An antibody Fv against a ubiquitin Mut7-C domain-containing protein

Let us begin with a leucine. It sits in a loop between a glycine and an aspartate, a greasy side chain in polar company. It belongs to our target, a ubiquitin Mut7-C domain-containing protein from a Candidatus Rokubacteria bacterium, of which we may be seeing just one domain.

Here is the target: MEPSRARDAHSPRRPSSRRRGPPVRRIRRTGRVQVRVEVRLFATLVSFLPPDSREGAAILEVPDHSTVSDVVRRLGIPADLDRVTLVNGLDSRPDDTLRSGDVLTVFPPLAGGR

And here is the starting antibody Fv: VH: QVQLVQSGAEVKKPGESVKVSCKASGYTFTSGVIHWVRQAPGQGLEWMGWIIVGYGNTQYNEKFKGRVTITADKSTSTAYMELSSLRSEDTAVYYCARAHGDGFYWGQGTTVTVSS VL: DIQMTQSPSSLSASVGDRVTITCKASQNIRDRLAWYQQKPGKAPKLLISSATSLESGVPSRFSGSGSGTDFTLTISSLQPEDFATYFCQQGASIPITFGQGTKVEIK

Co-folded model of the target and the binder:
């Protein structure tokens, strides 16, 4: 059975904008800021996406300052598996950090031929 | 000897579409990404979108509101950008580009003139 | 969107002068910055990637520095072929954005 996944918005309340709870609740996760990264995986790598993925893509919430390497590892992609990683369509290094709104794309080097 | 060679200049009327081609050579086309960027006369550069050539997936700049379509033909090593519902402000030089590090190597550009 | 602001928008210089062009990002882009040279009627030519990495075949008189939000392109001794427009570009966030350009002219 497919486990349902990820939280629809991970936070039930509207993100920060309109919803204003008690001041203390706004900072209850002090020192830990999350960013949202879209991850697109291709070919055989699609199997590493979380179950709530759509069309080869998912949004991951990851800690601030997470790197390309951290996210690839979190997805479970083996370290010895050849892949190309791009951030926003440009070459990336394993230690490049990710920010909210970034698109991380990962695909095998011999893309897509049928 | 990486090269991106684009199709020739186009003159169009408002409301028409244009499709620009970009033939790649000197590298493995299917392992890369092609971007499209335009430059209006006397203005800066404006990113339009990209395609993952081997897989056909795209992402577009929201500014173009679904008017841009980027495609690729793996058998001819050619990427295409089609811009529909042309307006006079779409007059520009259109470039294809491939990523290299944090930047691009560029095609020679294709001038598209939109006038009534 | 990350805005890229260049200074100056134009400058006049003589052959042999040291030229400095700056680029400021509206958000921290770490080192994800490229510099281009563009001559009239030609495509941009990549000079520097990753803020400081000189591209193969680009003369050593060109150099880049900076990280975060403030970046500089330097031409240590301007040559006749260097009169052109120069652009910075960020690759940290979609949409990819460019500075408005700096035109370097003969004095």
């Amino acid at each position: 059975m497919e486990p349902s996944r990820a939280r629809d918005a991970h936070s039930p309340r509207r993100p920060s904008s309109r919803r204003r709870g008690p001041p203390v609740r706004r900072i209850r996760r002090t020192g830990r800021v999350q960013v949202r990264v879209e991850v697109r995986l291709f070919a055989t790598l699609v199997s590493f996406l979380p179950p709530d993925s759509r069309e080869g893509a998912a949004i991951l919430e990851v800690p601030d300052h997470s790197t390309v390497s951290d996210v690839v590892r979190r997805l479970g992609i083996p370290a010895d598996l050849d892949r190309v990683t791009l951030v926003n369509g440009l070459d990336s290094r394993p230690d490049d950090t990710l920010r909210s709104g970034d698109v991380l794309t990962v695909f095998p080097p011999l893309a897509g031929g049928r | 000897q990486v090269q991106l060679v684009q199709s020739g200049a186009e003159v169009k009327k408002p409301g028409e579409s244009v499709k620009v081609s970009c033939k790649a050579s000197g590298y493995t086309f299917t392992s890369g990404v092609i971007h499209w960027v335009r430059q209006a006369p006397g203005q800066g550069l404006e990113w339009m979108g990209w395609i993952i050539v081997g897989y056909g997936n795209t992402q577009y700049n929201e500014k173009f509101k679904g008017r841009v379509t980027i495609t690729a033909d793996k058998s001819t090593s050619t990427a295409y950008m089609e811009l529909s519902s042309l307006r006079s402000e779409d007059t520009a030089v259109y470039y294809c580009a491939r990523a290299h590090g944090d930047g691009f190597y560029w095609g020679q550009g294709t001038t598209v003139t939109v006038s009534s | 969107d990350i805005q890229m602001t260049q200074s100056p928008s134009s400058l006049s210089a003589s052959v042999g002068d040291r030229v400095t062009i700056t680029c400021k990002a509206s958000q921290n882009i770490r080192d994800r910055l490229a510099w281009y040279q563009q001559k009239p009627g030609k495509a941009p030519k990549l000079l520097i990637s990753s803020a400081t990495s000189l591209e193969s075949g680009v003369p050593s008189r060109f150099s880049g520095s900076g990280s975060g939000t403030d970046f500089t392109l330097t031409i240590s001794s301007l040559q006749p072929e260097d009169f052109a427009t120069y652009f910075c570009q960020q690759g940290a966030s979609i949409p990819i954005t460019f500075g408005q350009g700096t035109k370097v002219e003969i004095k």

Numbering runs sequentially along each chain. Every structure and binding outcome here is a computer prediction, with nothing measured.

Our leucine is target L90, and heavy-chain A99, heavy-chain F104 and light-chain I96 gather around it. On one side, heavy-chain CDR-H2 covers the target's strand residues F42, T105 and F107. On the other, light-chain CDR-L1 meets the target's charged R93 and D96. We compare each mutant with the best design so far, which I call the template.

1. We first evaluate light-chain I94N, which is predicted to help binding. This CDR-L3 position lies against target N88 before and after, but now offers an amide to an amide, plausibly a better match than a hydrocarbon. Heavy-chain W50 also gains a hydrogen bond to the backbone of target N88, while heavy-chain V33 and I52 reach target G89 and L86, respectively. This mutant becomes the template.

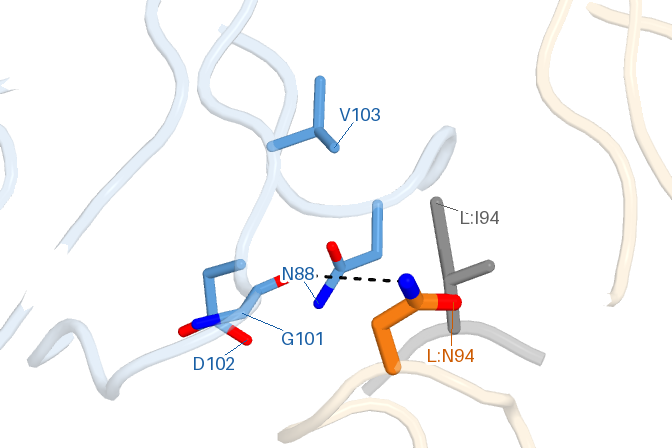
Light-chain I94N beside target N88, G101, D102 and V103, with the old side chain gray, the new one orange and the target blue. Throughout, dashed lines are the polar contacts of just the one model drawn; the text goes by what most predictions agree on, which may be fewer bonds.

2. Assuming the binder acquires heavy-chain G101P, the modelled complex is less stable. The CDR-H3 glycine hydrogen-bonds through its backbone to target D91, including that residue's own backbone. Proline has no amide hydrogen to donate, and it only grazes target D91 and R93. The pose shifts, and despite some new contacts elsewhere, heavy-chain W50 lets go of target N88. We keep the glycine.

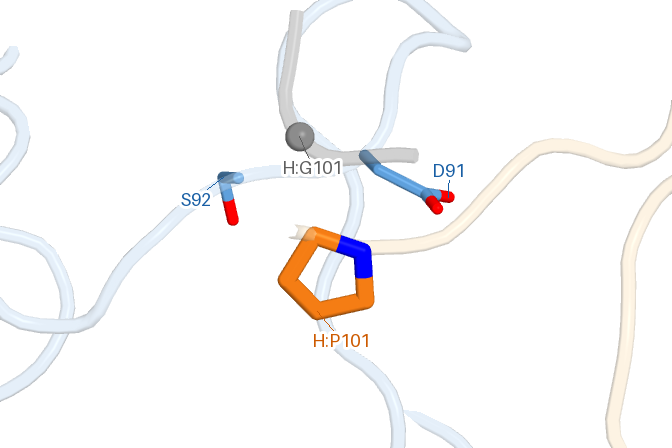
Heavy-chain G101P near target D91 and S92, with the old binder laid onto the new pose.

3. The heavy-chain Y55F mutant is expected to lose affinity. Either ring rests against target F42, F107 and L110, so only the hydroxyl distinguishes them. Heavy-chain I52 loses touch with target F107, but new hydrogen bonds appear elsewhere, and the contacts do not clearly explain the loss. Tyrosine stays.

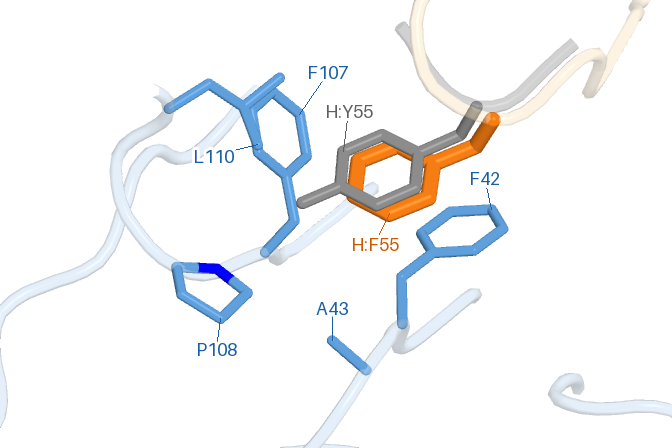
Heavy-chain Y55F among target F42, A43, F107, P108 and L110.

4. Next we evaluate light-chain R32H, and it hurts computed binding. The CDR-L1 arginine forms a salt bridge with target D96 and a hydrogen bond to the backbone of target D91. Histidine, shorter and mostly neutral, manages a hydrogen bond to D96 but neither original interaction, and the pose moves. Arginine's reach and charge seem worth the proximity of target R93, so we retain it.

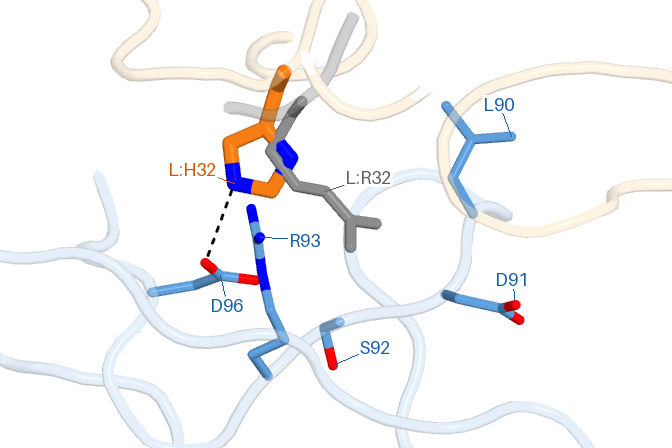
Light-chain R32H with target D91, R93 and D96.

5. Give the binder heavy-chain N57S, and the predicted complex is more stable. Like the asparagine, serine hydrogen-bonds to target R40 and touches F42, though it no longer presses against the arginine. Heavy-chain Q59 now bonds to target R40 too. Perhaps the smaller side chain lets R40 settle between its CDR-H2 partners. We carry this mutation forward.

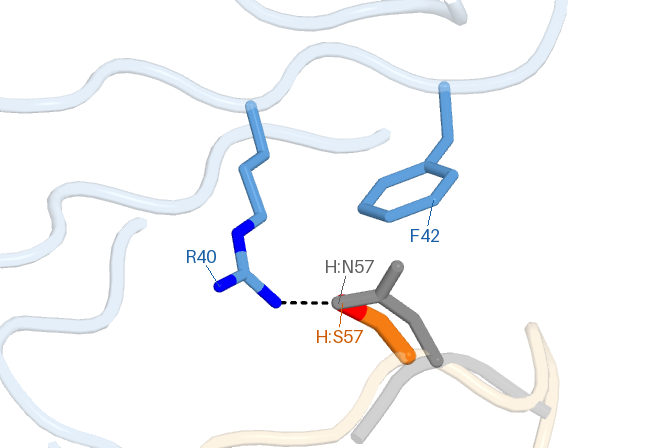
Heavy-chain N57S next to target R40 and F42.

6. The mutant with heavy-chain T28Y and I52V is predicted to keep about the template's affinity. Tyrosine reaches target L110, G112 and G113, where threonine has no steady partner. Valine, one carbon shorter than isoleucine, holds target F107 but gives up L86 and T105. A gain may cancel a loss, or neither may matter much. The template is unchanged.

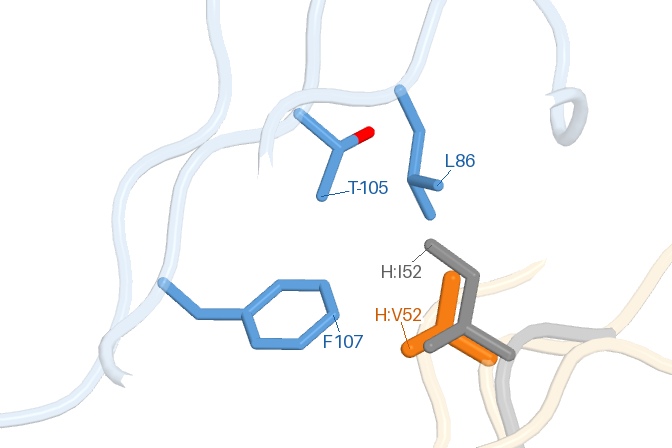
Heavy-chain I52V facing target L86, T105 and F107.

7. We evaluate heavy-chain H35M with Q59V, and predicted binding suffers badly. The histidine nestles against target G89 and hydrogen-bonds to its backbone, whereas methionine finds no lasting contact. Valine preserves the glutamine's contact with target V103 but cannot hydrogen-bond to R40. Backbone bonds between heavy-chain G101 and target D91, and between light-chain N94 and target G101, also go. We cannot apportion the damage, and we keep neither mutation.

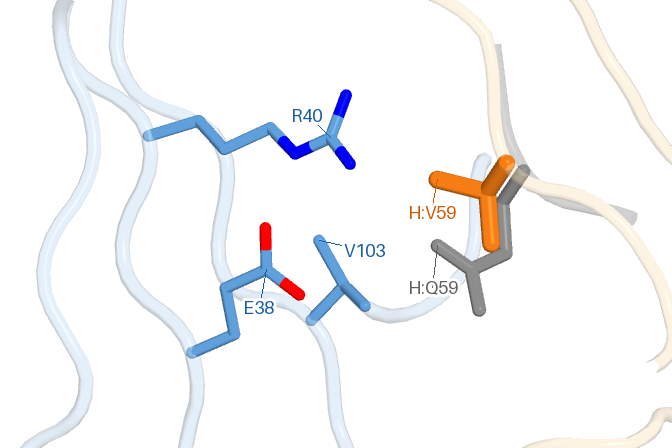
Heavy-chain Q59V near target E38, R40 and V103.

8. If the binder acquires heavy-chain F104M, the modelled complex is about as stable as before. The CDR-H3 phenylalanine touches target L90, and methionine makes no consistent contact. However, heavy-chain H35 and A99 now meet that leucine, which may compensate. We stay with phenylalanine.

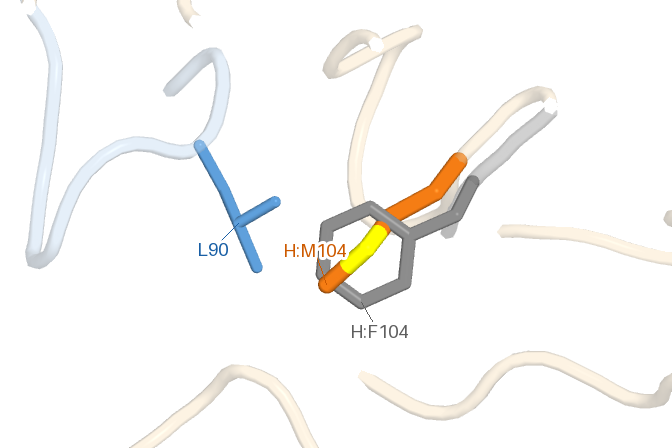
Heavy-chain F104M and target L90.

9. The mutant combining heavy-chain S57T and light-chain R30Y is expected to lose affinity. Threonine keeps the serine's hydrogen bond to target R40 and its contact with F42. Tyrosine trades the arginine's salt bridge with target D95 for a contact with T97. The lost charge pair is the more visible change, but the extra methyl or the bulky ring could also be responsible. Both are set aside.

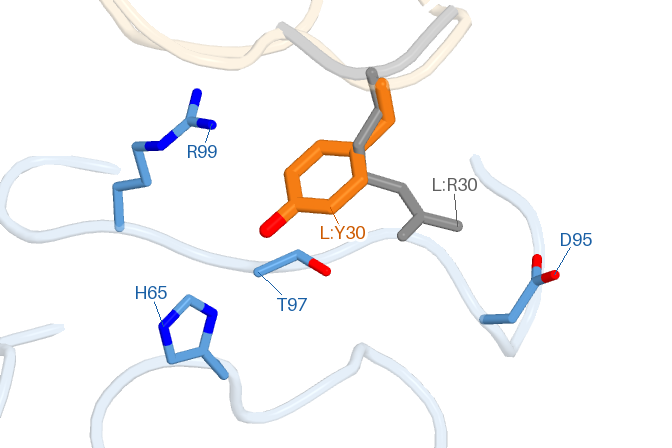
Light-chain R30Y with target H65, D95, T97 and R99.

10. Evaluated for binding, heavy-chain T28I neither helps nor hurts the prediction. Isoleucine reaches target G112, where threonine has no regular contact. That glycine lies in the target's probably flexible tail, so touching it may be worth little. Threonine remains.

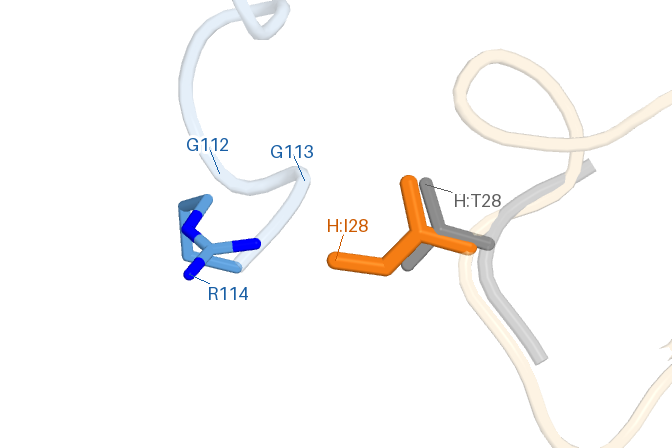
Heavy-chain T28I beside target G112, G113 and R114.

11. Assuming the binder acquires heavy-chain H35W, the computed complex is far less stable. The model gives no reliable pose, so we cannot read new contacts. Histidine fits closely against target G89 and bonds to its backbone, and tryptophan is probably too large there. With the earlier methionine mutant, this suggests that both size and hydrogen bonding matter. Histidine stays.

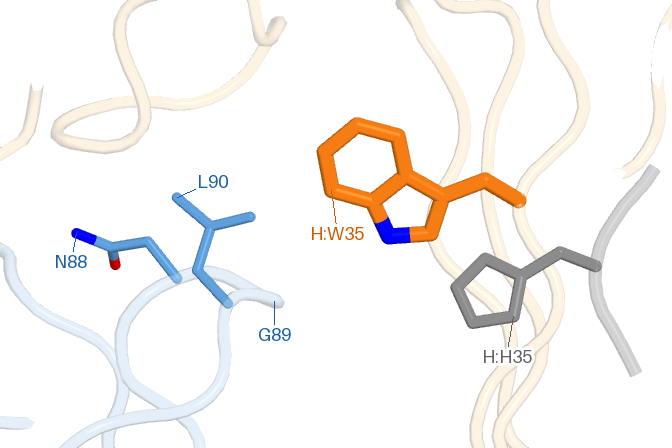
Heavy-chain H35W with target N88, G89 and L90.

12. The light-chain G91H mutant is predicted to lose much of its affinity. The CDR-L3 glycine scarcely meets target L90, while histidine presses against it. But light-chain I96 loses that leucine, light-chain R32 loses its bond to the target D91 backbone, and heavy-chain Q59 releases target R40. The space glycine leaves is apparently needed, and we leave it open.

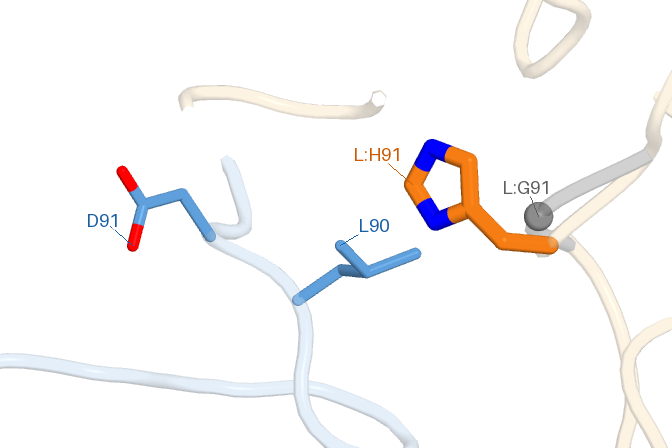
Light-chain G91H against target L90 and D91.

13. We evaluate heavy-chain S31T and find computed binding essentially unchanged. Serine brushes target L110, and threonine, with its added methyl, contacts target G112. Again, a contact between CDR-H1 and the target's tail brings no evident benefit, so the template stands.

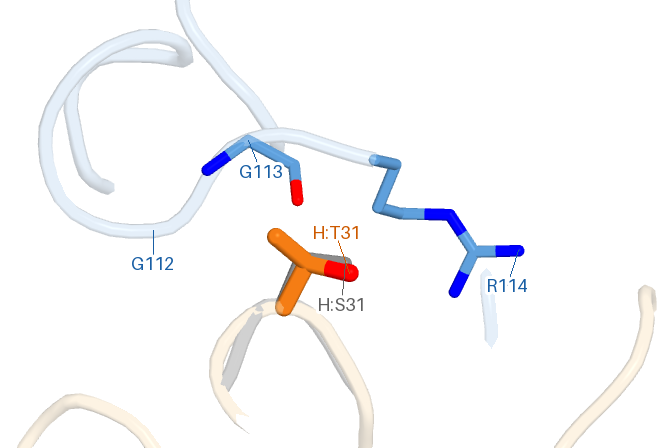
Heavy-chain S31T near target G112, G113 and R114, with the old binder laid onto the new pose.

14. With heavy-chain T30I and light-chain R30H, the modelled complex is roughly as stable as the template's. The heavy-chain position only skims target L110 either way. The light-chain histidine exchanges the salt bridge with target D95 for a hydrogen bond to T97. That bridge therefore looks replaceable, and its loss alone may not explain the result with tyrosine. Neither mutation is adopted.

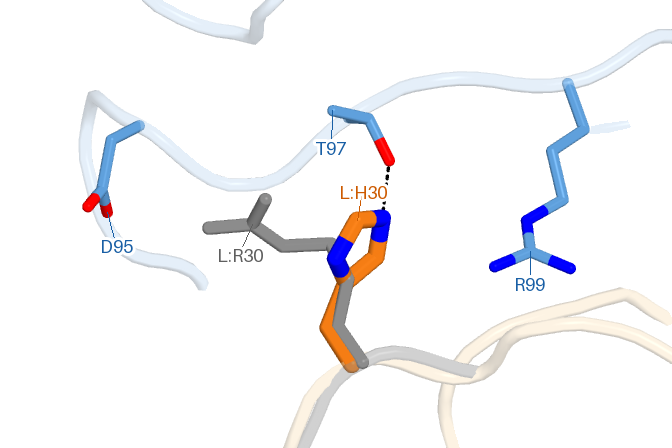
Light-chain R30H with target D95, T97 and R99.

15. The mutant carrying heavy-chain G54A and light-chain S93G is expected to gain affinity. Before and after, the first position is only marginally in contact with target L110, and the second with target N88, R99 and D102. What is new is light-chain I2, in the framework, leaning on target R99. Adding a methyl to one loop and freeing another may adjust their shapes, but the contacts say little, and we cannot credit either mutation alone. Both enter the template.

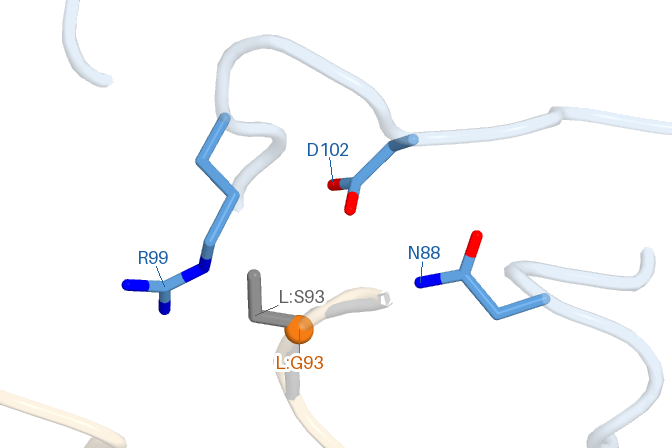
Light-chain S93G near target N88, R99 and D102, with the old binder laid onto the new pose.

16. We evaluate light-chain I96F, which sharply weakens predicted binding. Isoleucine touches target L90, and phenylalanine touches both L90 and N88. Across the interface, heavy-chain Q59 loses its hydrogen bond to target R40, though heavy-chain T28 gains one to the target G112 backbone. The ring probably crowds the target's central loop. We keep isoleucine.

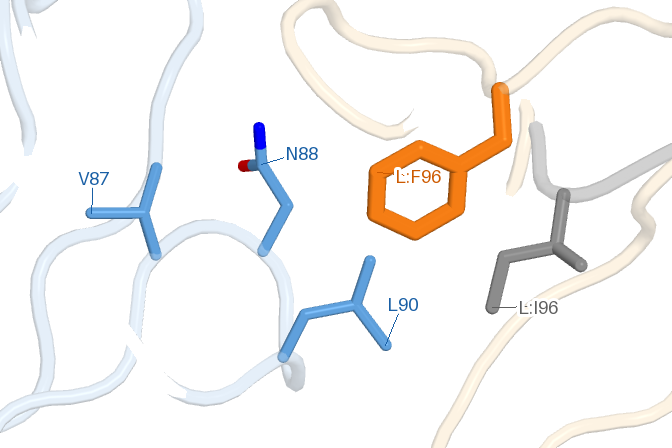
Light-chain I96F beside target V87, N88 and L90.

17. Should the binder acquire light-chain I96P, the computed complex is about as stable as before. Proline gives up steady contact with target L90, but heavy-chain A99 picks up the leucine, and the backbone of light-chain G93 bonds to target N88. Heavy-chain Q59 slips off target V103. This position seems to tolerate less bulk more readily than more. The template is retained.

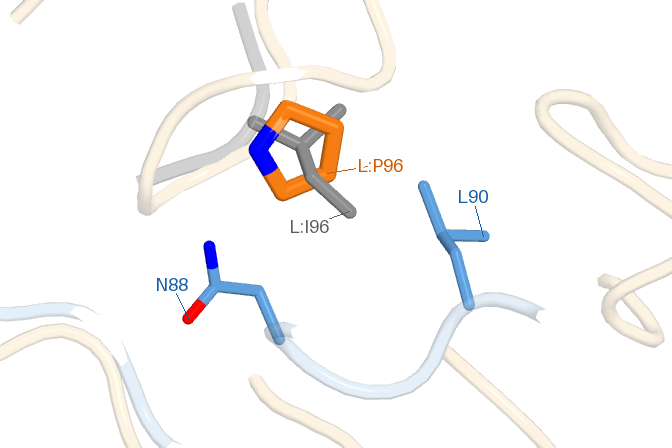
Light-chain I96P with target N88 and L90.

Our best design is thus mutant 15, which carries heavy-chain G54A and N57S with light-chain S93G and I94N. Its predicted binding is far better than that of the starting Fv, and the model is confident about the interface.

Here is its sequence: VH: QVQLVQSGAEVKKPGESVKVSCKASGYTFTSGVIHWVRQAPGQGLEWMGWIIVAYGSTQYNEKFKGRVTITADKSTSTAYMELSSLRSEDTAVYYCARAHGDGFYWGQGTTVTVSS VL: DIQMTQSPSSLSASVGDRVTITCKASQNIRDRLAWYQQKPGKAPKLLISSATSLESGVPSRFSGSGSGTDFTLTISSLQPEDFATYFCQQGAGNPITFGQGTKVEIK

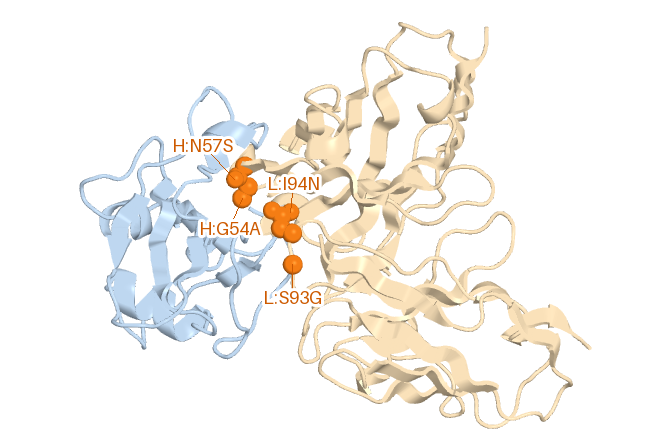
The whole final complex, with the target pale blue, the binder pale orange and side chains that differ from the start as orange spheres.

So what does this target want? Above all, the predictions favor a close, uncrowded fit around its loop from N88 to D91. That means histidine at heavy-chain 35 and glycine at heavy-chain 101 to hydrogen-bond with the loop's backbone, heavy-chain W50 alongside, and a polar asparagine at light-chain 94. Target L90 is best met by glycine at light-chain 91 and a modest nonpolar residue at light-chain 96.

On the strands, they favor tyrosine at heavy-chain 55 over target F42 and F107, and a small serine at heavy-chain 57 sharing target R40 with heavy-chain Q59. On the charged side, they favor arginine at light-chain 32 for target D96, while light-chain 30 appears more negotiable. Heavy-chain A54 and light-chain G93 are supported only as a pair.

What they disfavor is extra bulk at heavy-chain 35 or light-chain 91 and 96, and proline at heavy-chain 101. Added contacts with the target's tail bring no predicted gain. Around that leucine, leaving room appears to matter more than adding contact.